# Reading a nanobody interface on RaiA

A histidine projects from a helix of RaiA, the bacterial ribosome-associated translation inhibitor, and the aromatic side chains of a nanobody gather around it. Nearby, the nanobody's CDR3 loop lies along a target strand, backbone to backbone. None of the nanobodies described here has been made or assayed, so every structure and binding effect is a prediction.

Target sequence: MSLHLTFNNMRQSEAVLDHVHQMFNELIKITDNKYPFHVRLNKEEDEKYHVGINCNFQSKQLVSNVDDANLYKALGKSIESIKNQVLKKSHKLRKPVR

Starting nanobody: QWQLVESGGGLVQAGGSLRLSCTASGFVSGILLAGWYRQTAGNEREWVAAIDQDGNTNYADSVKGRFTISRDNAKNTVYLQMNSLKPEDTAVYYCAAFVGVRYDPNFVEYYWGQGTPVTVSS

In silico complex, binder last:
């Protein structure tokens, strides 16, 4: 189990679920599908969306919160923020921490 | 706790058929959107087919007319019937599904199965 979605003031749809699948696929790979993600998708009003993502990755809480007029832009920015935090923690392409 | 359990893979001759199954076991209210994906070595997973909660289906061009996705809601199971198999269909097949949580229809969980290998010999 790798993904928990919560929808607020909006309904899940095939298009949203397919988009989430595509965007999280890379993140699932680099975390070896071992860490659950909690994703909150909120429609606050027309053309105002909030996406929050949380993950307890290797005993550290990773968090992103993004607002955008476009749901998919908010989701993409939030996922990119989490991905960058995962890569920083893994140190695979950075200086080792002593 | 729940999981996706895949079965039905194996070795088959070209022109043959296989039926893959993917069952959501445990405390789920139902499968919302499910799909089959396949992966060959060194490549990204390729989408094959999808079925939504209303039973609407969609297929990749490479499998249209040969593969059929279906569902049995009473068993929380999604099937992929693969006919007229070709050697290029050789891959590990994965089921992925969004499933509903029993007490909150706005709470959705997403899982991948472990994969079931399919080999189509010439």
């Amino acid at each position: 189990m790798s993904l928990h979605l919560t929808f607020n003031n909006m309904r899940q749809s095939e298009a949203v679920l397919d988009h989430v699948h595509q965007m999280f696929n890379e993140l699932i790979k680099i975390t070896d599908n071992k860490y659950p993600f909690h994703v909150r998708l909120n429609k606050e009003e027309d053309e105002k969306y909030h996406v929050g993502i949380n993950c307890n990755f290797q005993s550290k809480q990773l968090v992103s919160n993004v607002d955008d007029a476009n749901l998919y832009k908010a989701l993409g920015k939030s996922i990119e923020s989490i991905k960058n935090q995962v890569l920083k923690k893994s140190h695979k392409l950075r200086k080792p921490v002593r | 706790q729940w999981q996706l359990v895949e079965s039905g893979g194996g070795l088959v001759q070209a022109g043959g058929s296989l039926r893959l199954s993917c069952t959501a076991s445990g405390f789920v209210s139902g499968i919302l959107l499910a799909g089959w994906y396949r992966q060959t070595a060194g490549n990204e997973r390729e989408w094959v087919a999808a079925i939504d909660q209303d039973g609407n289906t969609n297929y990749a061009d490479s499998v249209k007319g040969r593969f059929t996705i279906s569902r049995d809601n009473a068993k929380n199971t999604v099937y992929l019937q693969m006919n007229s198999l070709k050697p290029e269909d050789t891959a590990v097949y994965y089921c992925a599904a969004f499933v509903g949580v029993r007490y909150d229809p706005n709470f959705v969980e997403y899982y991948w199965g472990q994969g079931t290998p399919v080999t189509v010999s010439s």

Residues are numbered sequentially along each chain, without an antibody numbering scheme. Each round makes a change to the parent, meaning the best design so far, and is judged against it.

## CDR3 between strand and helix

Round 1. Binder Y110 pairs its backbone with target L3, rests against L3 and the helix histidine, H21, and hydrogen-bonds to H21. What does Y110->H do?

Result: The variant is predicted to bind better and becomes the parent. Histidine keeps the L3 contacts and the H21 bond, while adding backbone and side-chain hydrogen bonds to target S2. Firmer attachment to the start of the strand may explain the gain.

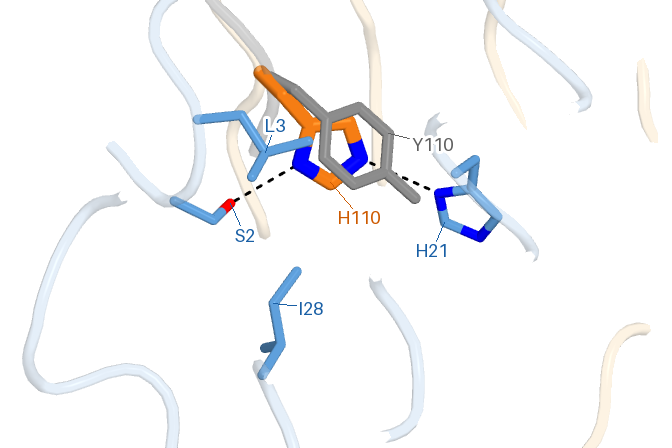
Y110->H, with the old side chain in gray, the new one in orange, and target S2, L3, H21 and I28 in blue. Dashes in these pictures mark polar contacts in a single prediction; a bond that most other predictions lack is treated as absent in the text.

Round 2. Binder H110 now links target S2 and L3 on the strand with H21 on the helix. How does H110->D fare?

Result: It is predicted to bind far worse, and the parent stays. No reliable bound arrangement emerges, so there are no new contacts to read. Aspartate may be too short to span the gap, and its charge is probably costly beside a leucine.

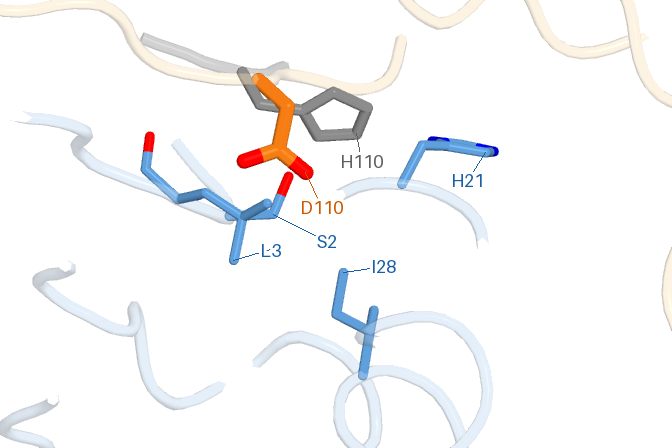
H110->D, laid onto the parent's pose, with target S2, L3, H21 and I28.

Round 3. Earlier in CDR3, binder F107 leans on T6 of the target strand. What follows from F107->P?

Result: Predicted binding is far worse, so F107 remains. The variant cannot be placed on the target with confidence. Proline restricts the backbone and lacks an amide hydrogen, which may distort the stretch where its neighbours, binder N106 and V108, pair with the strand.

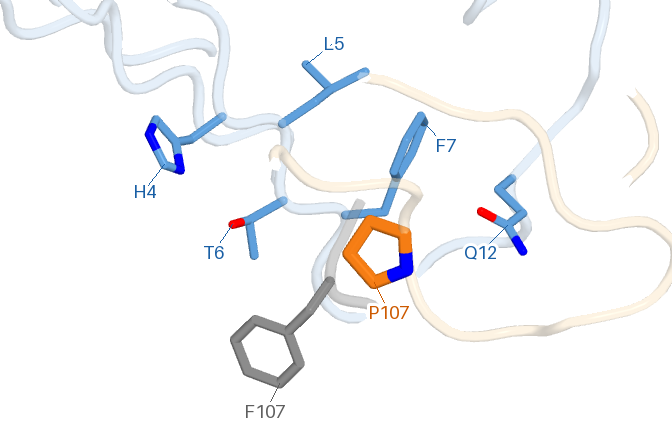
F107->P beside target H4, L5, T6, F7 and Q12.

Round 4. Binder F98, in CDR3, touches target L3 and L5 on the strand and L17, V20 and H21 on the helix. What happens with F98->T?

Result: This design is predicted to bind far worse and is set aside. Its position on the target is uncertain. A small, partly polar threonine probably leaves empty much of the hydrophobic space that the phenyl ring fills.

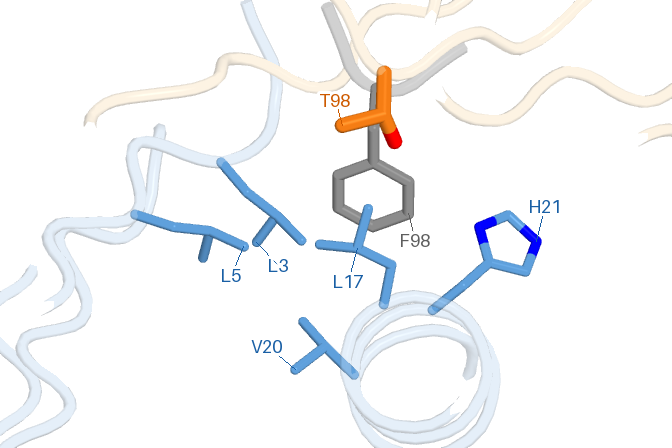
F98->T, laid onto the parent's pose, with target L3, L5, L17, V20 and H21.

## CDR1 and CDR3 around the hydrophobic patch

Round 5. In CDR1, binder L32 sits against target Q12, in a loop, and L17. What is the effect of L32->F?

Result: The variant is predicted to bind worse, and leucine stays. Phenylalanine reaches the same target residues, but binder Y37 loses its packing with target H21, binder V108 leaves target Q12, and binder H110 loses its backbone pairing with target S2. The larger ring may nudge the whole nanobody, at a cost that a new bond from binder Q53 to target Q12 does not repay.

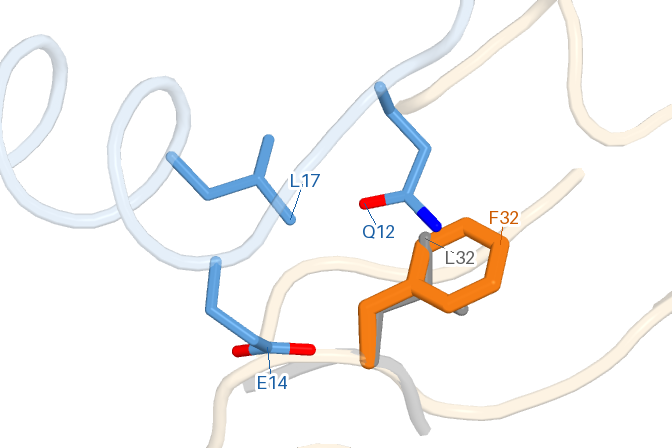
L32->F beside target Q12, E14 and L17.

Round 6. Binder N106, in CDR3, meets target F7 through a hydrogen bond between their backbones. What does N106->D bring?

Result: It is predicted to bind far worse and is dropped, with no dependable complex to inspect. Aspartate could make the same backbone bond, so the parent's contacts do not explain this. One possibility is that a negative charge is unwelcome near the nonpolar target F7.

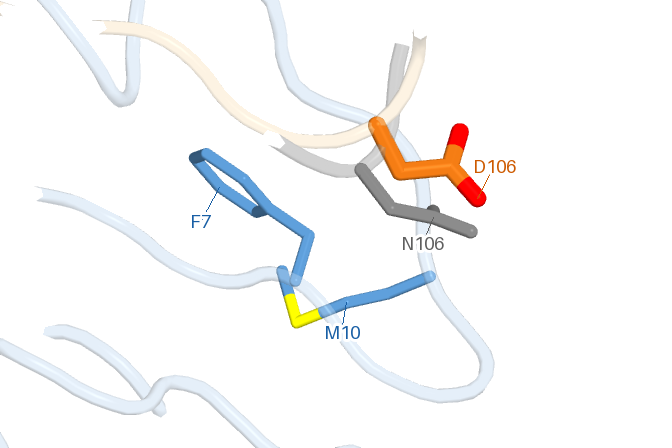
N106->D, laid onto the parent's pose, with target F7 and M10.

Round 7. Binder L32 still lies against target Q12 and L17. How does L32->S compare?

Result: Serine is predicted to bind far worse, leaving the parent in place. No convincing docked structure is found. Serine probably cannot cover target L17, and together with the phenylalanine result this suggests a spot suited to a medium-sized hydrophobic side chain.

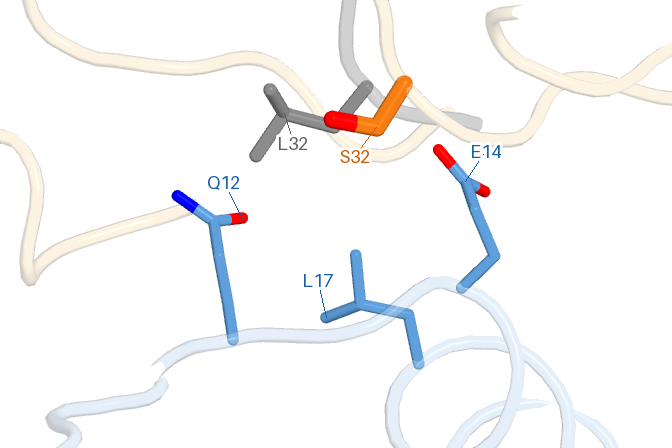
L32->S beside target Q12, E14 and L17.

Round 8. The ring of binder F98 sits among target L3, L5, L17, V20 and H21. What comes of F98->Y?

Result: The design is predicted to bind far worse, and F98 is kept. Although tyrosine adds only a hydroxyl, the binding geometry becomes uncertain. That group may lack room or a hydrogen-bond partner here. With threonine also disfavored, both size and nonpolar character seem to matter.

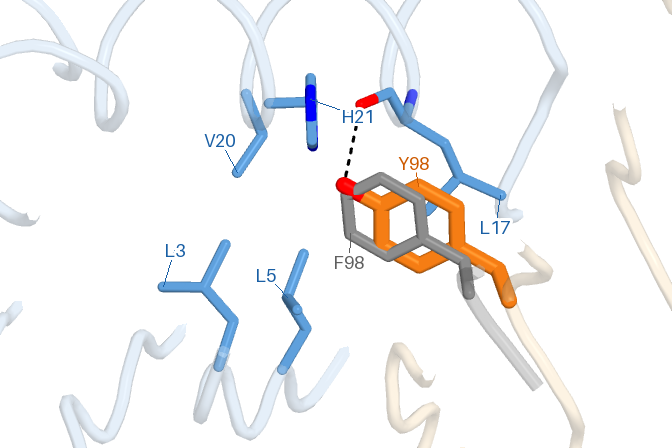
F98->Y among target L3, L5, L17, V20 and H21.

## CDR3 along the target strand

Round 9. The side chain of binder F107 contacts target T6. What does F107->Y do?

Result: Predicted binding is worse, so the parent stands. Tyrosine still touches T6, but binder E109 loses contact with target M1, and binder H110 loses backbone hydrogen bonding with target S2. The longer side chain may shift the loop enough to loosen the far end of the pairing.

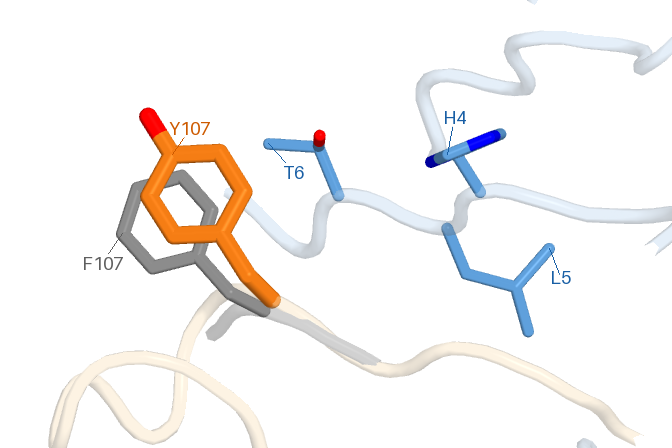
F107->Y beside target H4, L5 and T6.

Round 10. With binder F107 still resting on target T6, what happens with F107->S?

Result: The variant is predicted to bind better, and S107 is carried forward. Serine gives up the T6 contact and hydrogen-bonds to target H4, while binder W112 loses its contact with target H21. This face of the strand carries polar side chains, which may suit a small hydrogen-bonding residue better than a ring.

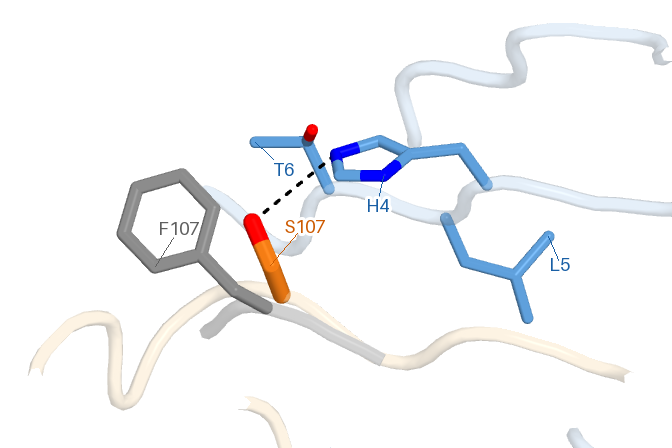
F107->S beside target H4, L5 and T6.

Round 11. Binder E109 lies against target M1 and H4 and hydrogen-bonds to H4. How does E109->D fare?

Result: It is predicted to bind about the same, and the parent keeps glutamate. Aspartate retains the M1 contact and the H4 bond, though packing against H4 and the bond from binder S107 to H4 disappear. Either acid apparently reaches the histidine well enough. The result also suggests that serine's advantage does not rest on its hydrogen bond alone.

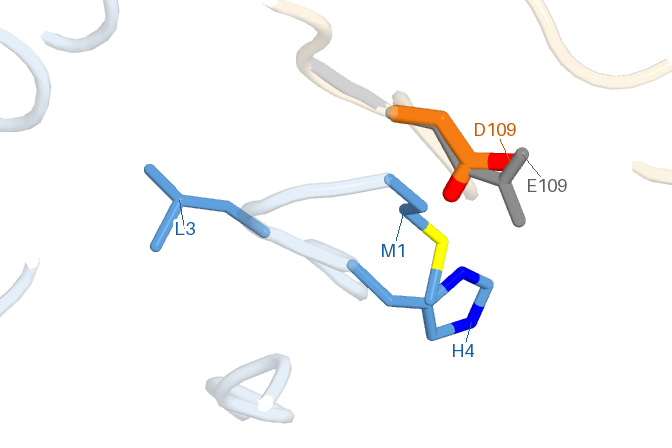
E109->D beside target M1, L3 and H4.

Round 12. Binder H110 pairs with the backbone of target S2 and L3, touches L3, and hydrogen-bonds to S2 and H21. What does H110->Y do in a parent that carries S107?

Result: Tyrosine is predicted to bind better, and this design becomes the parent. It keeps the backbone pairing and the H21 bond and also reaches target I28, while binder Q53 gains a bond to target Q12. This reverses the preference of round 1. The starting tyrosine touches neither S2 nor I28, so S107 may let the loop settle in a way that suits the larger ring.

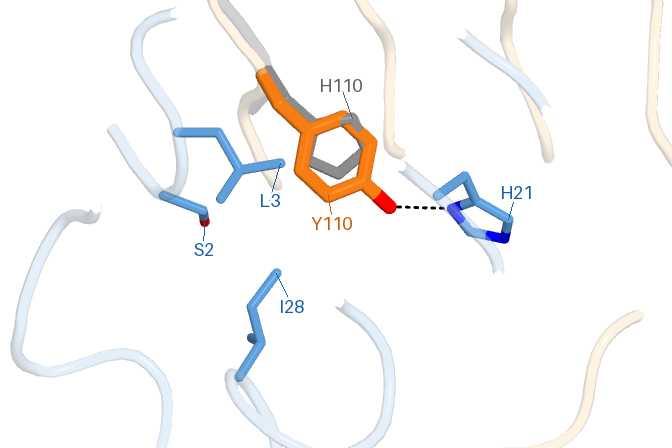
H110->Y beside target S2, L3, H21 and I28.

## CDR3 and CDR2 along the target helix

Round 13. Binder Y110 pairs with target S2 and L3, nestles against L3 and I28, and hydrogen-bonds to H21. What follows from Y110->L?

Result: The variant is predicted to bind worse, so tyrosine stays. Leucine preserves the pairing and touches target S2, L3 and H21, but loses the H21 bond and the I28 contact, which probably accounts for the decline. Elsewhere, binder F98 leaves target V20, and target Q12 trades its bond with binder Q53 for a backbone bond with binder P105.

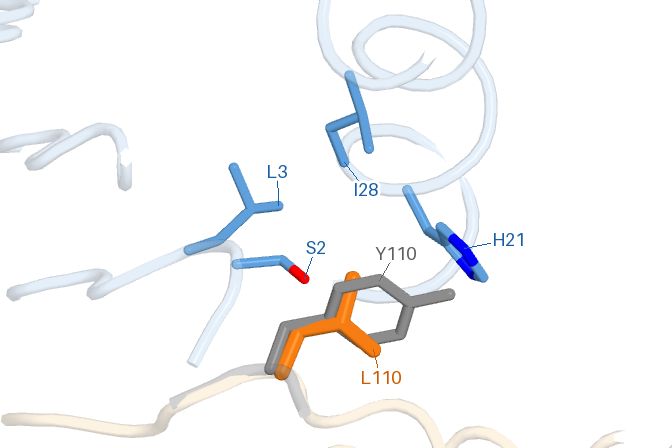
Y110->L beside target S2, L3, H21 and I28.

Round 14. In CDR2, binder Q53 hydrogen-bonds to target Q12, just before the helix. What is the effect of Q53->S?

Result: Predicted binding is essentially unchanged, and Q53 remains. Serine bonds to target E14 instead. That glutamate also gains a backbone hydrogen bond with binder L33 and is no longer close to the like-charged binder D52. Meanwhile binder V108 loses packing with target L5 and Q12, so gains and losses may cancel.

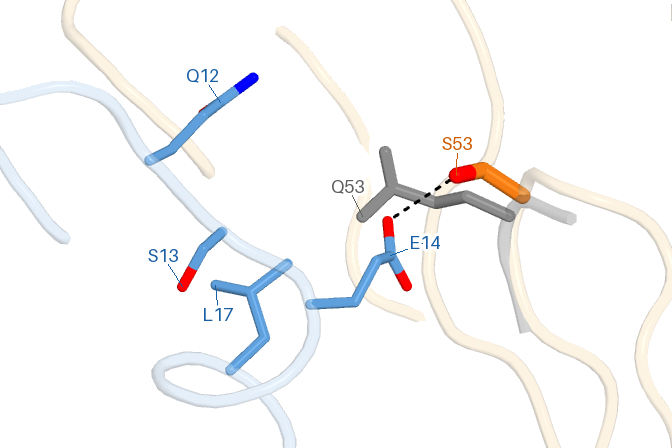
Q53->S beside target Q12, S13, E14 and L17.

Round 15. Binder Y110 spans from target S2 and L3 across to H21 and I28. How does Y110->V compare?

Result: Valine is predicted to bind far worse and is not kept. It holds the backbone pairing and touches target L3 and L5, but seems too short to reach the helix. Binder W112 now contacts target H21 and I28, yet the salt bridge from binder E44 to target K29 is lost, as are the contacts of binder Q53 with target Q12 and binder F98 with target V20. Strand pairing alone appears insufficient here.

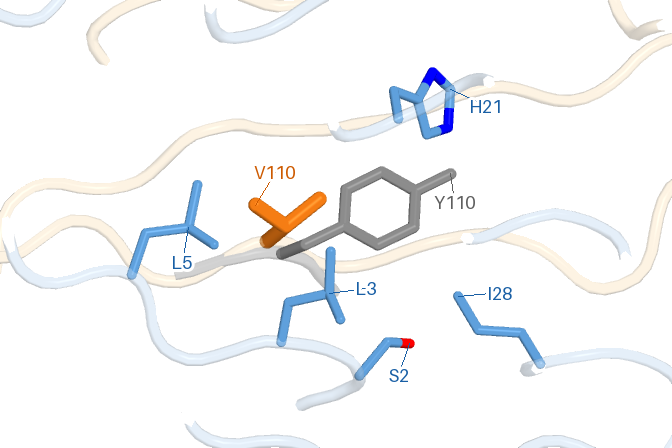
Y110->V beside target S2, L3, L5, H21 and I28.

Round 16. Binder Q53 still offers its hydrogen bond to target Q12. What comes of Q53->M?

Result: The design is predicted to bind about as well as the parent, which stays. Methionine lies against target E14 and makes a backbone hydrogen bond with it. Binder L33 also touches that glutamate, and binder Y110 gains packing with target H21. As with serine, the Q12 bond looks replaceable.

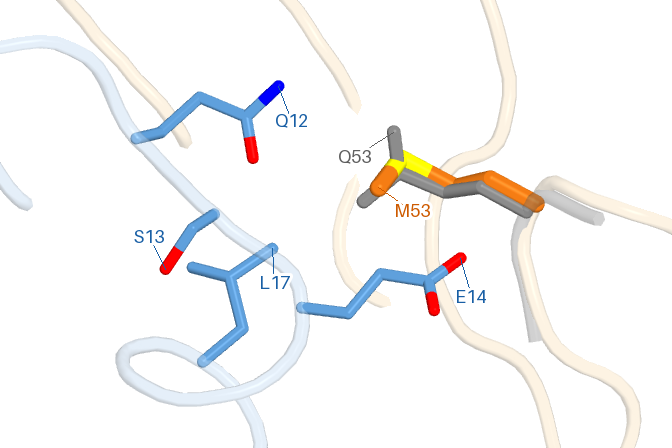
Q53->M beside target Q12, S13, E14 and L17.

## CDR3 opposite target H4 to F7

Round 17. The backbone of binder N106 pairs with that of target F7. What does N106->Y do?

Result: Predicted binding holds level, and asparagine is retained. Tyrosine makes the same backbone bond and adds no contact. Since a bulky neutral residue fits, the loss with aspartate more likely reflects charge than shape.

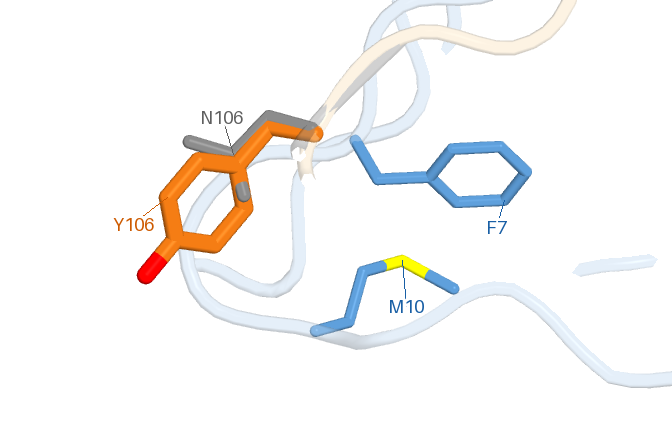
N106->Y beside target F7 and M10.

Round 18. Binder S107 hydrogen-bonds to target H4. What happens with S107->Y?

Result: The variant is predicted to bind far worse, so serine stays. Tyrosine exchanges the H4 bond for contact with target T6. Binder Y110 gains packing with target H21, but binder E109 loses target M1, as in round 9. A large ring here again seems to disturb how CDR3 lies along the strand.

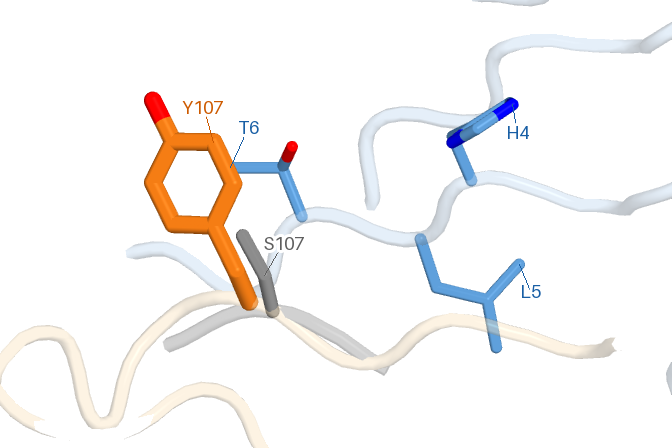
S107->Y beside target H4, L5 and T6.

## The whole interface

The best design is the one from round 12, which is predicted to bind far better than the start. Because position 110 returns to tyrosine, its only net change is F107->S.

Final nanobody: QWQLVESGGGLVQAGGSLRLSCTASGFVSGILLAGWYRQTAGNEREWVAAIDQDGNTNYADSVKGRFTISRDNAKNTVYLQMNSLKPEDTAVYYCAAFVGVRYDPNSVEYYWGQGTPVTVSS

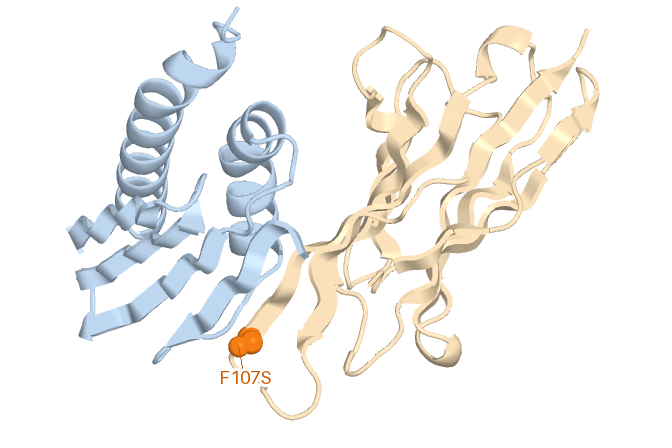
The final complex, with the target in pale blue, the binder in pale orange, and the side chain changed by F107->S as orange spheres.

The predictions favor a binder whose CDR3 pairs with the target strand from S2 to F7, using the backbone of binder positions 106, 108 and 110, while its side chains fill the space between strand and helix. Phenylalanine is preferred at binder position 98, against target L5, L17, V20 and H21, and leucine at binder position 32, against target L17. Binder position 110 does best with a ring that can hydrogen-bond to target H21, and tyrosine leads once S107 is present.

Facing target H4, the predictions favor a small polar serine at binder position 107 and accept either acid at 109. Binder position 53 is permissive, and 106 takes asparagine or tyrosine. On the binder, they argue against aspartate at 106 or 110, aliphatic side chains at 110, proline or aromatic rings at 107, a smaller or hydroxyl-bearing residue at 98, and serine or phenylalanine at 32.